User: The target is a TIGR03086 family protein from Allokutzneria: MPVSEAILRYRRAMAGFDAVAGAVPADRWTAASPCRGWTARDIVGHVLASQDMLFAWIAGKRPTVPDEDPSARVGEDPRGAWRTTYAEVDTALADPGLAARPVTTYPGGPSTVDEILDSGLVEPLVHAWDLARATGVEYAMDGALATECLRAMKEHEQRVRLSGMFGSENPVTADATPGDRLLAFLGREPV

The starting binder is this nanobody, numbered sequentially: EVQLLESGGGLVQPGGSLRLSCAASGRTSIINAMGWFRQAPGKGREFVATIRWSDGGTYYGDSVKGRFTISRDNSKNTAYLQMNSLRAEDTAVYYCAAVRYPRGSLNPLLIEIYWGQGTQVTVSS

A model of the two together, with the target as the first chain:
Amino acid sequence: MPVSEAILRYRRAMAGFDAVAGAVPADRWTAASPCRGWTARDIVGHVLASQDMLFAWIAGKRPTVPDEDPSARVGEDPRGAWRTTYAEVDTALADPGLAARPVTTYPGGPSTVDEILDSGLVEPLVHAWDLARATGVEYAMDGALATECLRAMKEHEQRVRLSGMFGSENPVTADATPGDRLLAFLGREPV
Amino acid sequence: EVQLLESGGGLVQPGGSLRLSCAASGRTSIINAMGWFRQAPGKGREFVATIRWSDGGTYYGDSVKGRFTISRDNSKNTAYLQMNSLRAEDTAVYYCAAVRYPRGSLNPLLIEIYWGQGTQVTVSS
């Protein structure tokens, strides 16, 4: 049985985050990040919470906006908390029936597991950059993932702009990489 | 739950001005942004403006930049849209929206939008 392209993309983005999280020096978890008001450990806490939410959605629960601080999701061992969730997600993604599961949806919402995964791809992909930037870890964003992620984000561009969540898109140069273009769309400064 | 009370629409001549108001009530502490879309007859919804609640950042659709100004009064949980130099093509139903999303989220499908009932703006000689 062929594995869905959305699942393959999601596994690659998660592996990229795992590589960064695994490389964070022990004394860098409190470093400030590109996400205002968040440290490196807060980035991990947010990504953990985003996985909980996305996979609860796939399991049939509607997503809800959490009230809790992201650091509450991660305890004294951010790397260990990440590894636990990464293993659980990787196991879930290996289920050959995952892509065929019916989804609980709302009018205008996703109708497939693939659409849900593609909507969430941005979280491990881009927050790996945020974490790496905060901690000095080397990270090169996968260009093919960035291209697909930006394509998917642009399908929702008007909702994104109404939300103000990223602010204005930053300018890019003619030679910008796909990763730079995605980061700029999300209001980040690539360099 | 968030409820939106809109006001300020009406009929105005070209070159004139109107000010729209949108007051939020209910669980207003969850609001991350407020803004407007508009829909002219037979057309899709067009983004007009948004204001981010955390820092007051404002963003405008290309067709209204320089003519419209969005502002807020946090103590009243109210956004205002000042519409100047109005043109016939600004005729539409204007829908206020309040927006909620998880802090730090990048996923556009987690954006919750609470819509007002809309108010008619008609620009006619």
């Amino acid at each position: 049985m062929p594995v869905s392209e959305a699942i393959l993309r999601y596994r690659r983005a998660m592996a990229g985050f795992d590589a960064v999280a695994g490389a964070v020096p022990a004394d860098r978890w409190t470093a400030a990040s590109p996400c205002r008001g968040w440290t490196a450990r807060d980035i991990v806490g947010h990504v953990l919470a985003s996985q909980d939410m996305l996979f609860a959605w796939i399991a049939g629960k509607r997503p809800t906006v959490p009230d809790e601080d992201p650091s509450a999701r991660v305890g004294e061992d951010p790397r260990g908390a990440w590894r636990t969730t990464y293993a659980e997600v990787d196991t879930a993604l290996a289920d050959p029936g995952l892509a065929a599961r019916p989804v609980t949806t709302y009018p205008g919402g996703p109708s497939t597991v693939d659409e849900i995964l593609d909507s969430g791809l941005v979280e491990p992909l881009v927050h790996a950059w945020d974490l790496a930037r905060a901690t000095g870890v080397e990270y090169a964003m996968d260009g093919a993932l960035a291209t697909e992620c930006l394509r998917a984000m642009k399908e929702h561009e008007q909702r994104v702009r109404l939300s103000g969540m990223f602010g204005s898109e930053n300018p890019v140069t003619a030679d910008a990489t796909p990763g730079d273009r995605l980061l700029a769309f999300l209001g980040r400064e690539p360099v | 739950e968030v409820q939106l009370l809109e006001s300020g629409g009406g009929l105005v001549q070209p070159g004139g001005s109107l000010r729209l108001s949108c007051a939020a009530s209910g669980r207003t502490s969850i609001i991350n942004a407020m803004g407007w879309f508009r829909q002219a007859p037979g057309k899709g919804r067009e983004f007009v403006a948004t204001i981010r609640w955390s820092d007051g950042g404002t963003y405008y659709g290309d067709s209204v930049k320089g003519r419209f100004t969005i502002s807020r009064d946090n103590s009243k949980n109210t956004a205002y849209l000042q519409m100047n130099s109005l043109r016939a093509e600004d005729t539409a139903v204007y829908y206020c929206a309040a927006v909620r999303y998880p802090r730090g989220s990048l996923n556009p499908l987690l954006i919750e939008i609470y819509w007002g009932q809309g108010t008619q703006v008609t620009v006619s000689s």

Expert: All structures and effects discussed here come from a predictive model, and real binding may differ.

User: What do p.Ile111Leu, p.Glu112Met and p.Ile113Phe do in the binder's CDR3?

Expert: Predicted affinity is much lower. Ile111 lies against target Arg159, Val160, Ser163 and Met165, with a backbone hydrogen bond to Arg159; leucine keeps only Met165. Phe113 leaves target Arg159 and Leu162 for Arg62 and Tyr106, while Met112 settles against Met53, Pro63 and Val65. These new contacts apparently cannot replace the old ones. The starting design remains the reference.

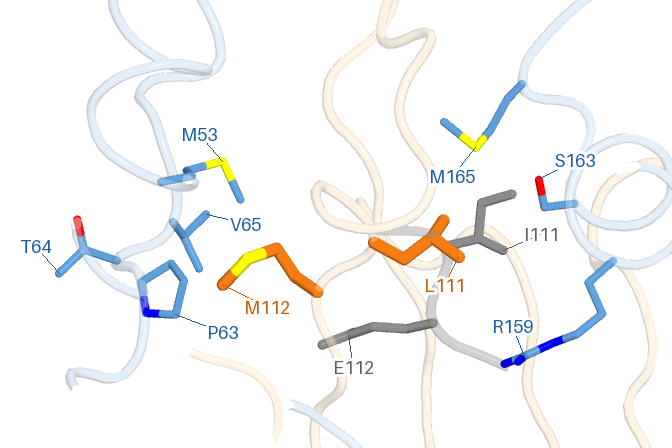
Edits p.Ile111Leu and p.Glu112Met near target Met53, Arg159 and Met165, with old side chains gray, new ones orange and target residues blue. Each close-up shows one of several predicted models, with close polar atoms joined by dashes; only those that persist from model to model count as bonds in the text.

User: How about p.Gly35Asp in CDR1 with p.Arg103Leu in CDR3?

Expert: Predicted affinity increases. Gly35 only grazes target Leu162, whereas aspartate's negative charge forms a salt bridge with target Arg159. Leu103 loosens arginine's contact with target Trp38. The binder also shifts, bringing its Arg45 against target Pro107. The charge pairing may help, though neither edit is isolated. This becomes the reference.

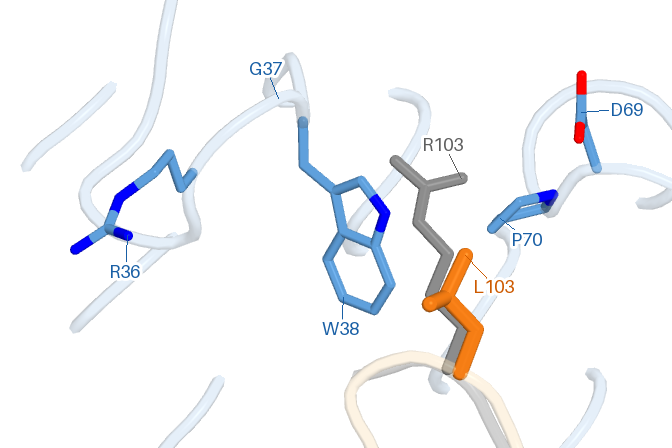
Edit p.Arg103Leu near target Arg36 and Trp38.

User: What if that reference takes p.Arg100Lys and p.Ile111Val?

Expert: It is less likely to bind, by the model, so both are dropped. Arg100 hydrogen-bonds to the backbone of target Val65 and pairs with Asp67. Lysine keeps the charge but makes neither bond, perhaps because it lacks arginine's broad, branched tip. Val111 meets target Tyr106 as isoleucine does, but binder Glu112 loses its salt bridge to target Arg62.

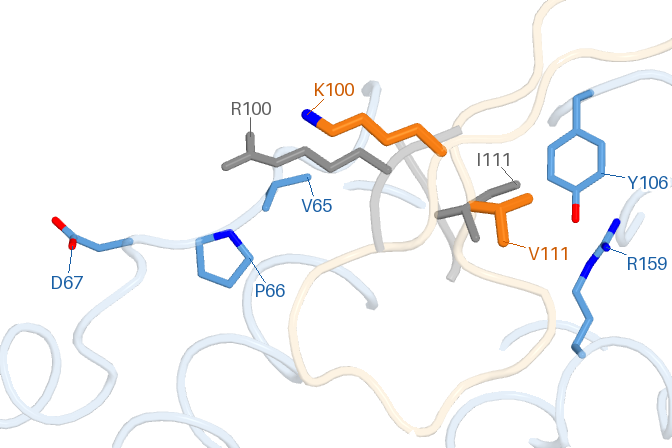
Edits p.Arg100Lys and p.Ile111Val with target Val65, Asp67 and Tyr106.

User: And p.Asp35Glu with p.Tyr101Thr?

Expert: Predicted affinity is essentially unchanged, and the reference stays. The longer Glu35 still pairs with target Arg159. Thr101 gives up tyrosine's packing and hydrogen bond at target Ser163 but still touches Met165, suggesting the ring is dispensable.

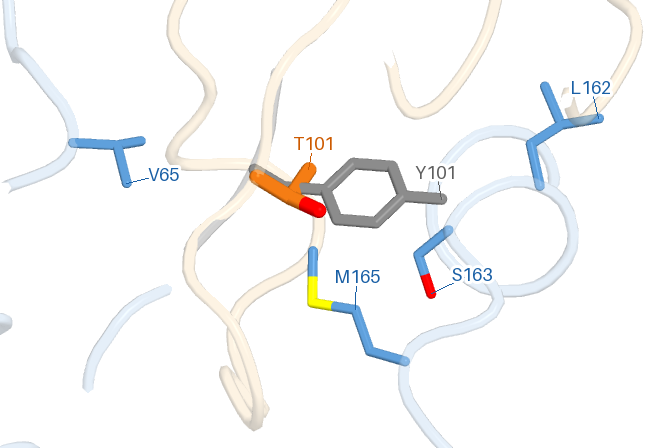
Edit p.Tyr101Thr beside target Ser163 and Met165.

User: What happens with p.Tyr59Phe in CDR2 and p.Ser105Ile in CDR3?

Expert: Predicted affinity decreases, leaving the reference in place. Phe59 keeps tyrosine's contact with target Gln158 and adds Leu162. Ile105, having no hydroxyl, loses serine's hydrogen bond to target Glu123 and moves from Met165 to His46. The salt bridge from binder Glu112 to target Arg62 also goes, so the cost may be spread along the loop.

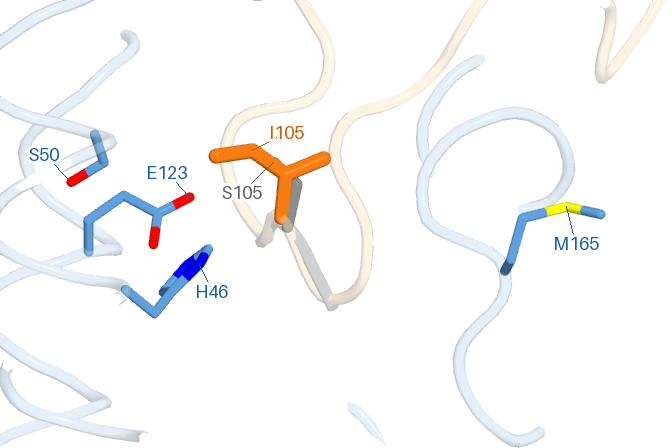
Edit p.Ser105Ile among target His46, Glu123 and Met165.

User: What about p.Met34Tyr, p.Asp35Gly and p.Ser105Gly?

Expert: The model makes this design far less likely to bind, and it is set aside. The glycines remove Asp35's salt bridge to target Arg159 and Ser105's hydrogen bond to target Glu123, a plausible reason for the decline. Binder Arg45 also leaves target Pro107. CDR1 position 34 has no stable target contact with either side chain.

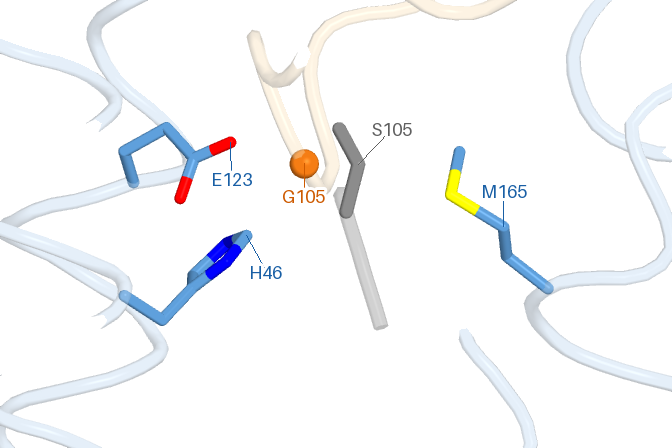
Edit p.Ser105Gly with target His46, Glu123 and Met165.

User: How do p.Arg100Trp and p.Ile111Arg fare?

Expert: Predicted affinity is lower, so neither is kept. Trp100 rests on target Met53, Val65 and Pro66 but loses arginine's hydrogen bond and salt bridge. Binder Arg27 lets go of target Asp67 too. Arg111 still meets target Tyr106, but brings a positive charge near Arg159, which probably repels it.

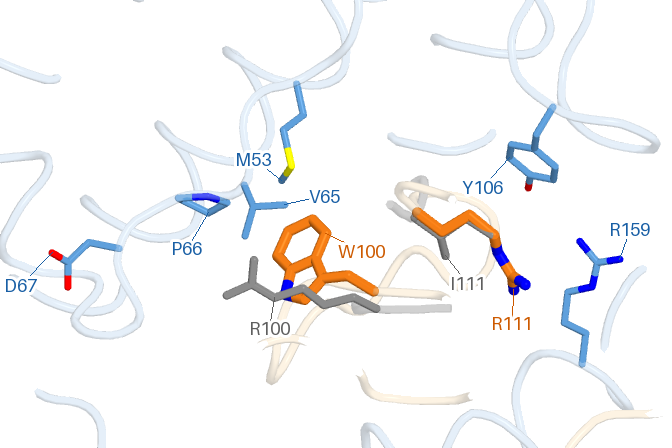
Edits p.Arg100Trp and p.Ile111Arg near target Val65, Asp67, Tyr106 and Arg159.

User: Suppose the edits are p.Leu110Ile and p.Ile111Tyr?

Expert: This design is less likely to bind than the reference, by the model, and is dropped. Leu110 touches target Met53, Leu54, Trp57 and Pro63; isoleucine, branching nearer the backbone, misses Pro63. Tyr111 finds no partner beyond target Tyr106, and binder Glu112 again separates from target Arg62. Shape seems to matter on this hydrophobic patch.

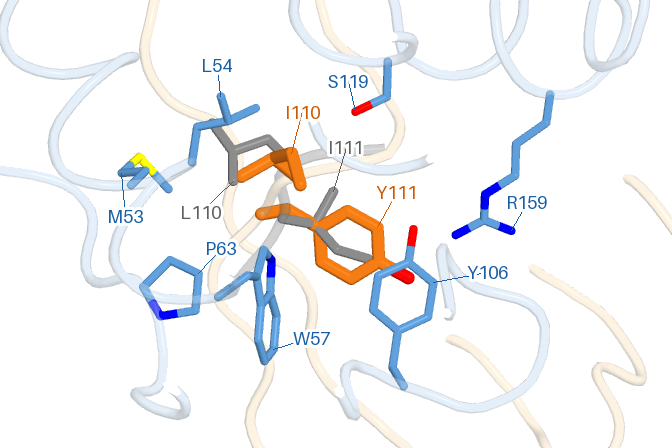
Edits p.Leu110Ile and p.Ile111Tyr with target Met53, Trp57, Pro63 and Tyr106.

User: What comes of p.Tyr101Val with p.Leu110Trp?

Expert: Predicted affinity decreases sharply, and the reference holds. Trp110 leaves target Leu54, Trp57 and Pro63 for a site including His46, Ser50 and Pro66. Its bulk may distort the loop, since binder Asn107 and Leu109 lose hydrogen bonds to target Ser119 and Tyr106, respectively. Val101 keeps tyrosine's packing but not its bond to target Ser163.

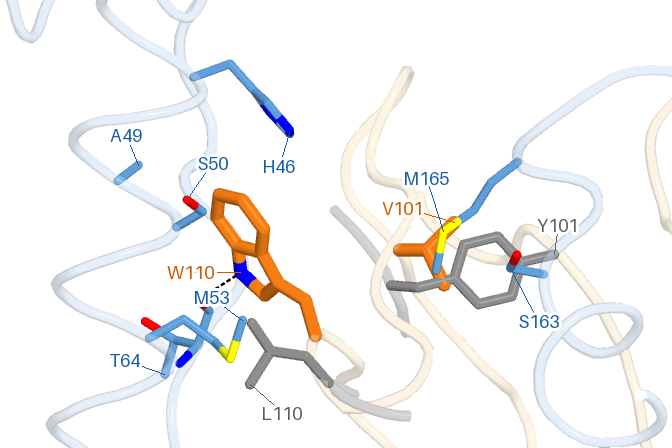
Edits p.Leu110Trp and p.Tyr101Val near target His46, Met53, Ser163 and Met165.

User: And p.Gly104Leu, p.Pro108Val and p.Leu109Thr together?

Expert: Predicted affinity is far lower, with no reliable placement of the binder, so none carries forward. In the reference, Gly104 skims target Trp38, His46 and His127, Pro108 touches Val160, and Leu109 lies against Pro110 and Ser119. Replacing flexible glycine and rigid proline could reshape CDR3, but that is conjecture.

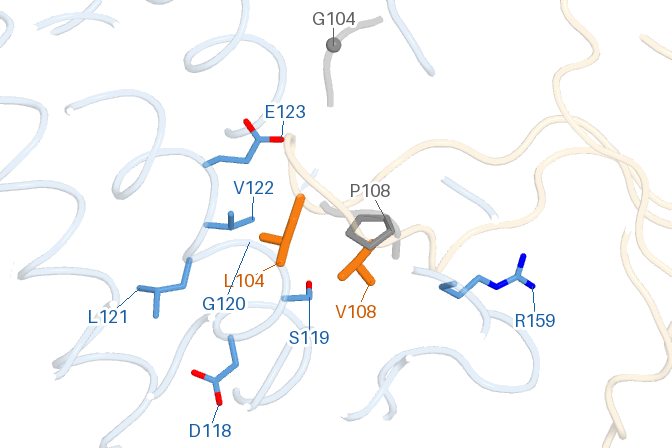
Edits p.Gly104Leu and p.Pro108Val laid onto the reference pose, near target Ser119, Glu123 and Arg159.

User: What about p.Tyr101His, p.Leu106Ile and p.Pro108Ile?

Expert: Predicted affinity is higher. Ile106 keeps leucine's contacts with target Val122, Val126 and Phe166, trading His127 for Leu186 and packing against Glu123. Ile108 meets target Tyr106 and Ser163 instead of Val160, and His101 retains only Met165. Binder Leu109 now reaches target Leu54. Better hydrophobic fit may outweigh lost hydrogen bonds, including that from binder Ser105 to target Glu123, though no edit can be credited alone. This is the new reference.

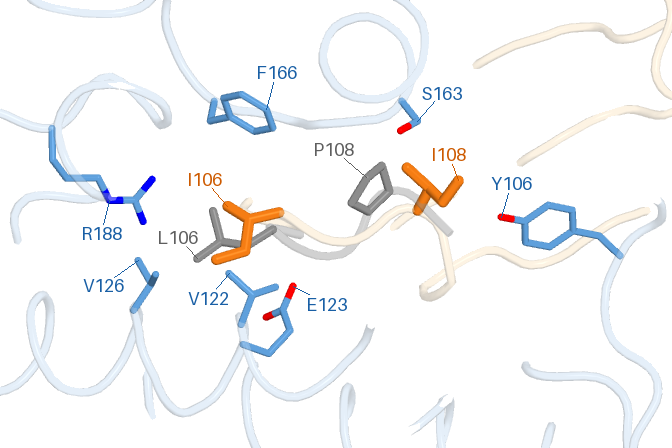
Edits p.Leu106Ile and p.Pro108Ile with target Tyr106, Val122, Val126 and Phe166.

User: From there, what do p.Ser105Leu and p.Glu112Tyr do?

Expert: They make binding much less likely, by the model, and are dropped. Ser105's backbone bond to target Met165 gives way to leucine packing on Val126, His127 and Leu186. Uncharged Tyr112 abandons glutamate's bonds to target Arg62 and Val65 for Tyr106 and Arg159. The binder shifts, and its Arg27 and Arg100 both lose target Asp67. Those broken charge pairs are a likely cost.

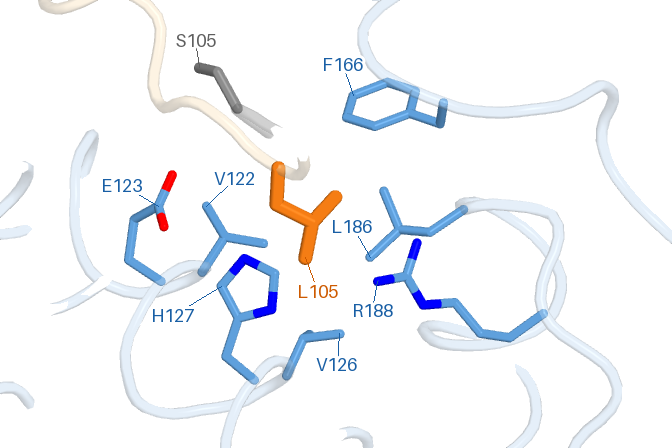
Edit p.Ser105Leu near target Val126, His127 and Leu186.

User: How about p.Pro102Ile, p.Ile106Tyr and p.Asn107Tyr?

Expert: A large decrease in predicted affinity follows, and the binder's position is too uncertain to read new contacts. The reference, which stays, has Pro102 against target His46, Met53 and Val65, Ile106 in its hydrophobic site, and Asn107 hydrogen-bonded to target Ser119 and Glu123. Adjacent tyrosines may be too bulky there.

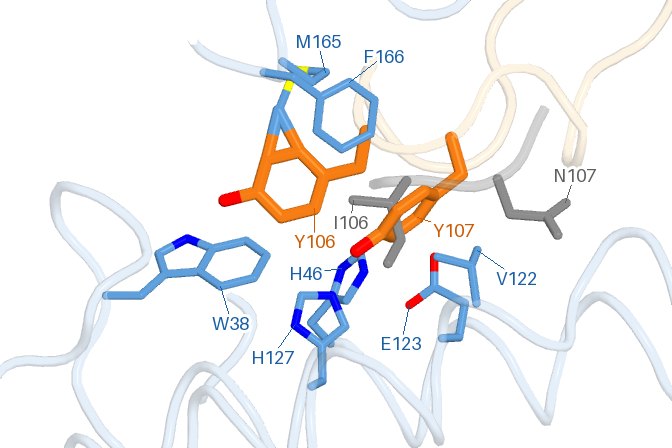
Edits p.Ile106Tyr and p.Asn107Tyr with target Val122, Glu123 and Phe166.

User: What is the effect of p.Ile108Thr and p.Ile111Thr?

Expert: Predicted affinity is much lower, so the isoleucines stay. Thr108 only brushes target Tyr106, and Thr111 loses steady contact with target Trp57 and Tyr106. Threonine is branched like isoleucine but smaller and polar, probably a poor match for these aromatic rings. The salt bridges to target Asp67 disappear as well.

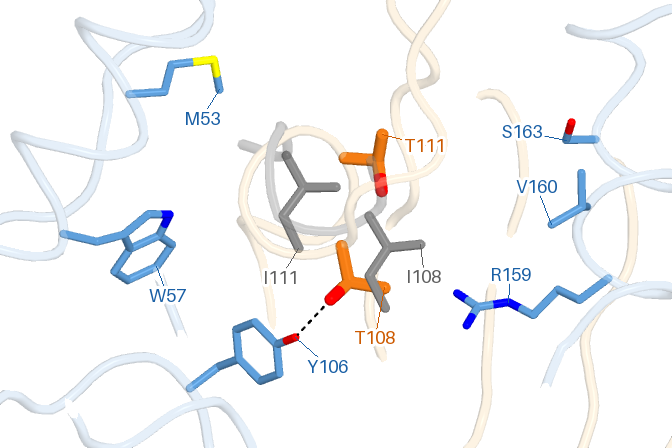
Edits p.Ile108Thr and p.Ile111Thr near target Trp57, Tyr106 and Ser163.

User: And p.Tyr59Val with p.Arg100Asn?

Expert: By the model, this design is far less likely to bind; the reference is retained. Val59 keeps target Gln158 and Leu162 but loses Arg159. Short, neutral Asn100 still touches target Val65, without arginine's hydrogen bond or its pairing with Asp67. The binder moves, putting its Arg45 near target Arg159, where like charges may add to the penalty.

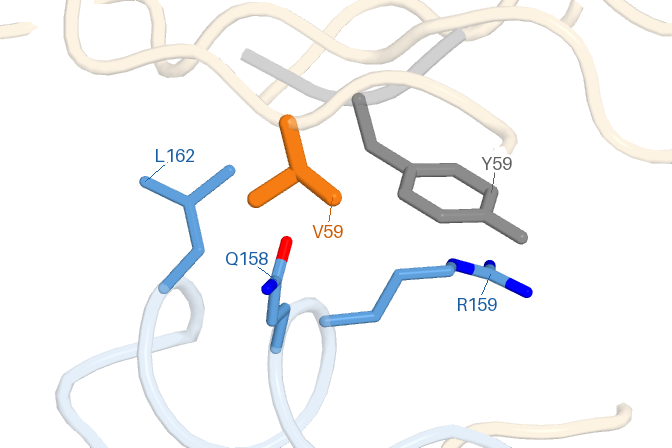
Edit p.Tyr59Val beside target Gln158, Arg159 and Leu162.

User: What about p.Asp35Gln with p.Tyr114Val?

Expert: Predicted affinity decreases steeply, and no dependable complex emerges, so neither is kept. In the reference, Asp35 only grazes target Arg159, while Tyr114, at the end of CDR3, rests on target Arg62. The edits remove a charge and a ring, but such modest contacts do not explain so large a change.

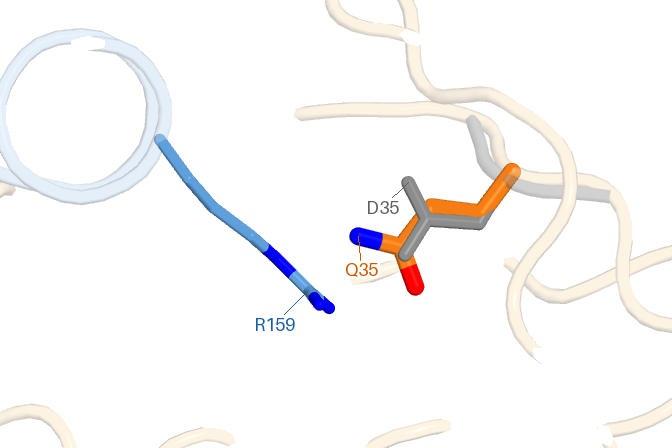
Edit p.Asp35Gln laid onto the reference pose, near target Arg159.

User: Which design is best overall, and what does this target want?

Expert: The best carries p.Gly35Asp, p.Tyr101His, p.Arg103Leu, p.Leu106Ile and p.Pro108Ile, with higher predicted affinity than the start and a confidently modelled interface: EVQLLESGGGLVQPGGSLRLSCAASGRTSIINAMDWFRQAPGKGREFVATIRWSDGGTYYGDSVKGRFTISRDNSKNTAYLQMNSLRAEDTAVYYCAAVRHPLGSINILLIEIYWGQGTQVTVSS

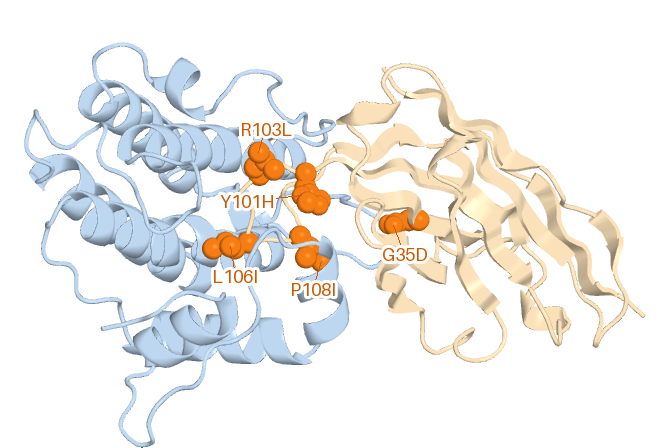
The whole final complex, with the target pale blue, the binder pale orange and side chains that differ from the start as orange spheres.

Edits always come in groups, so preferences at single positions are inferences. The predictions favor a CDR3 with medium-sized aliphatic side chains: Ile106 against target Val122, Val126, Phe166 and Leu186, and Ile108, Leu109, Leu110 and Ile111 across target Met53, Leu54, Trp57 and Tyr106.

Around that core they favor complementary polar groups: binder Arg27 and Arg100 at target Asp67, Glu112 at target Arg62, and Asn107 at target Ser119 and Glu123. Serine is preferred at binder position 105 and an acidic residue at 35, although its salt bridge fades in the best design. Position 101 appears more tolerant.

They disfavor bulky aromatics at binder positions 106, 107, 110 and 111, threonine in the hydrophobic stretch, added positive charge near target Arg159, and replacing Arg100, even with lysine.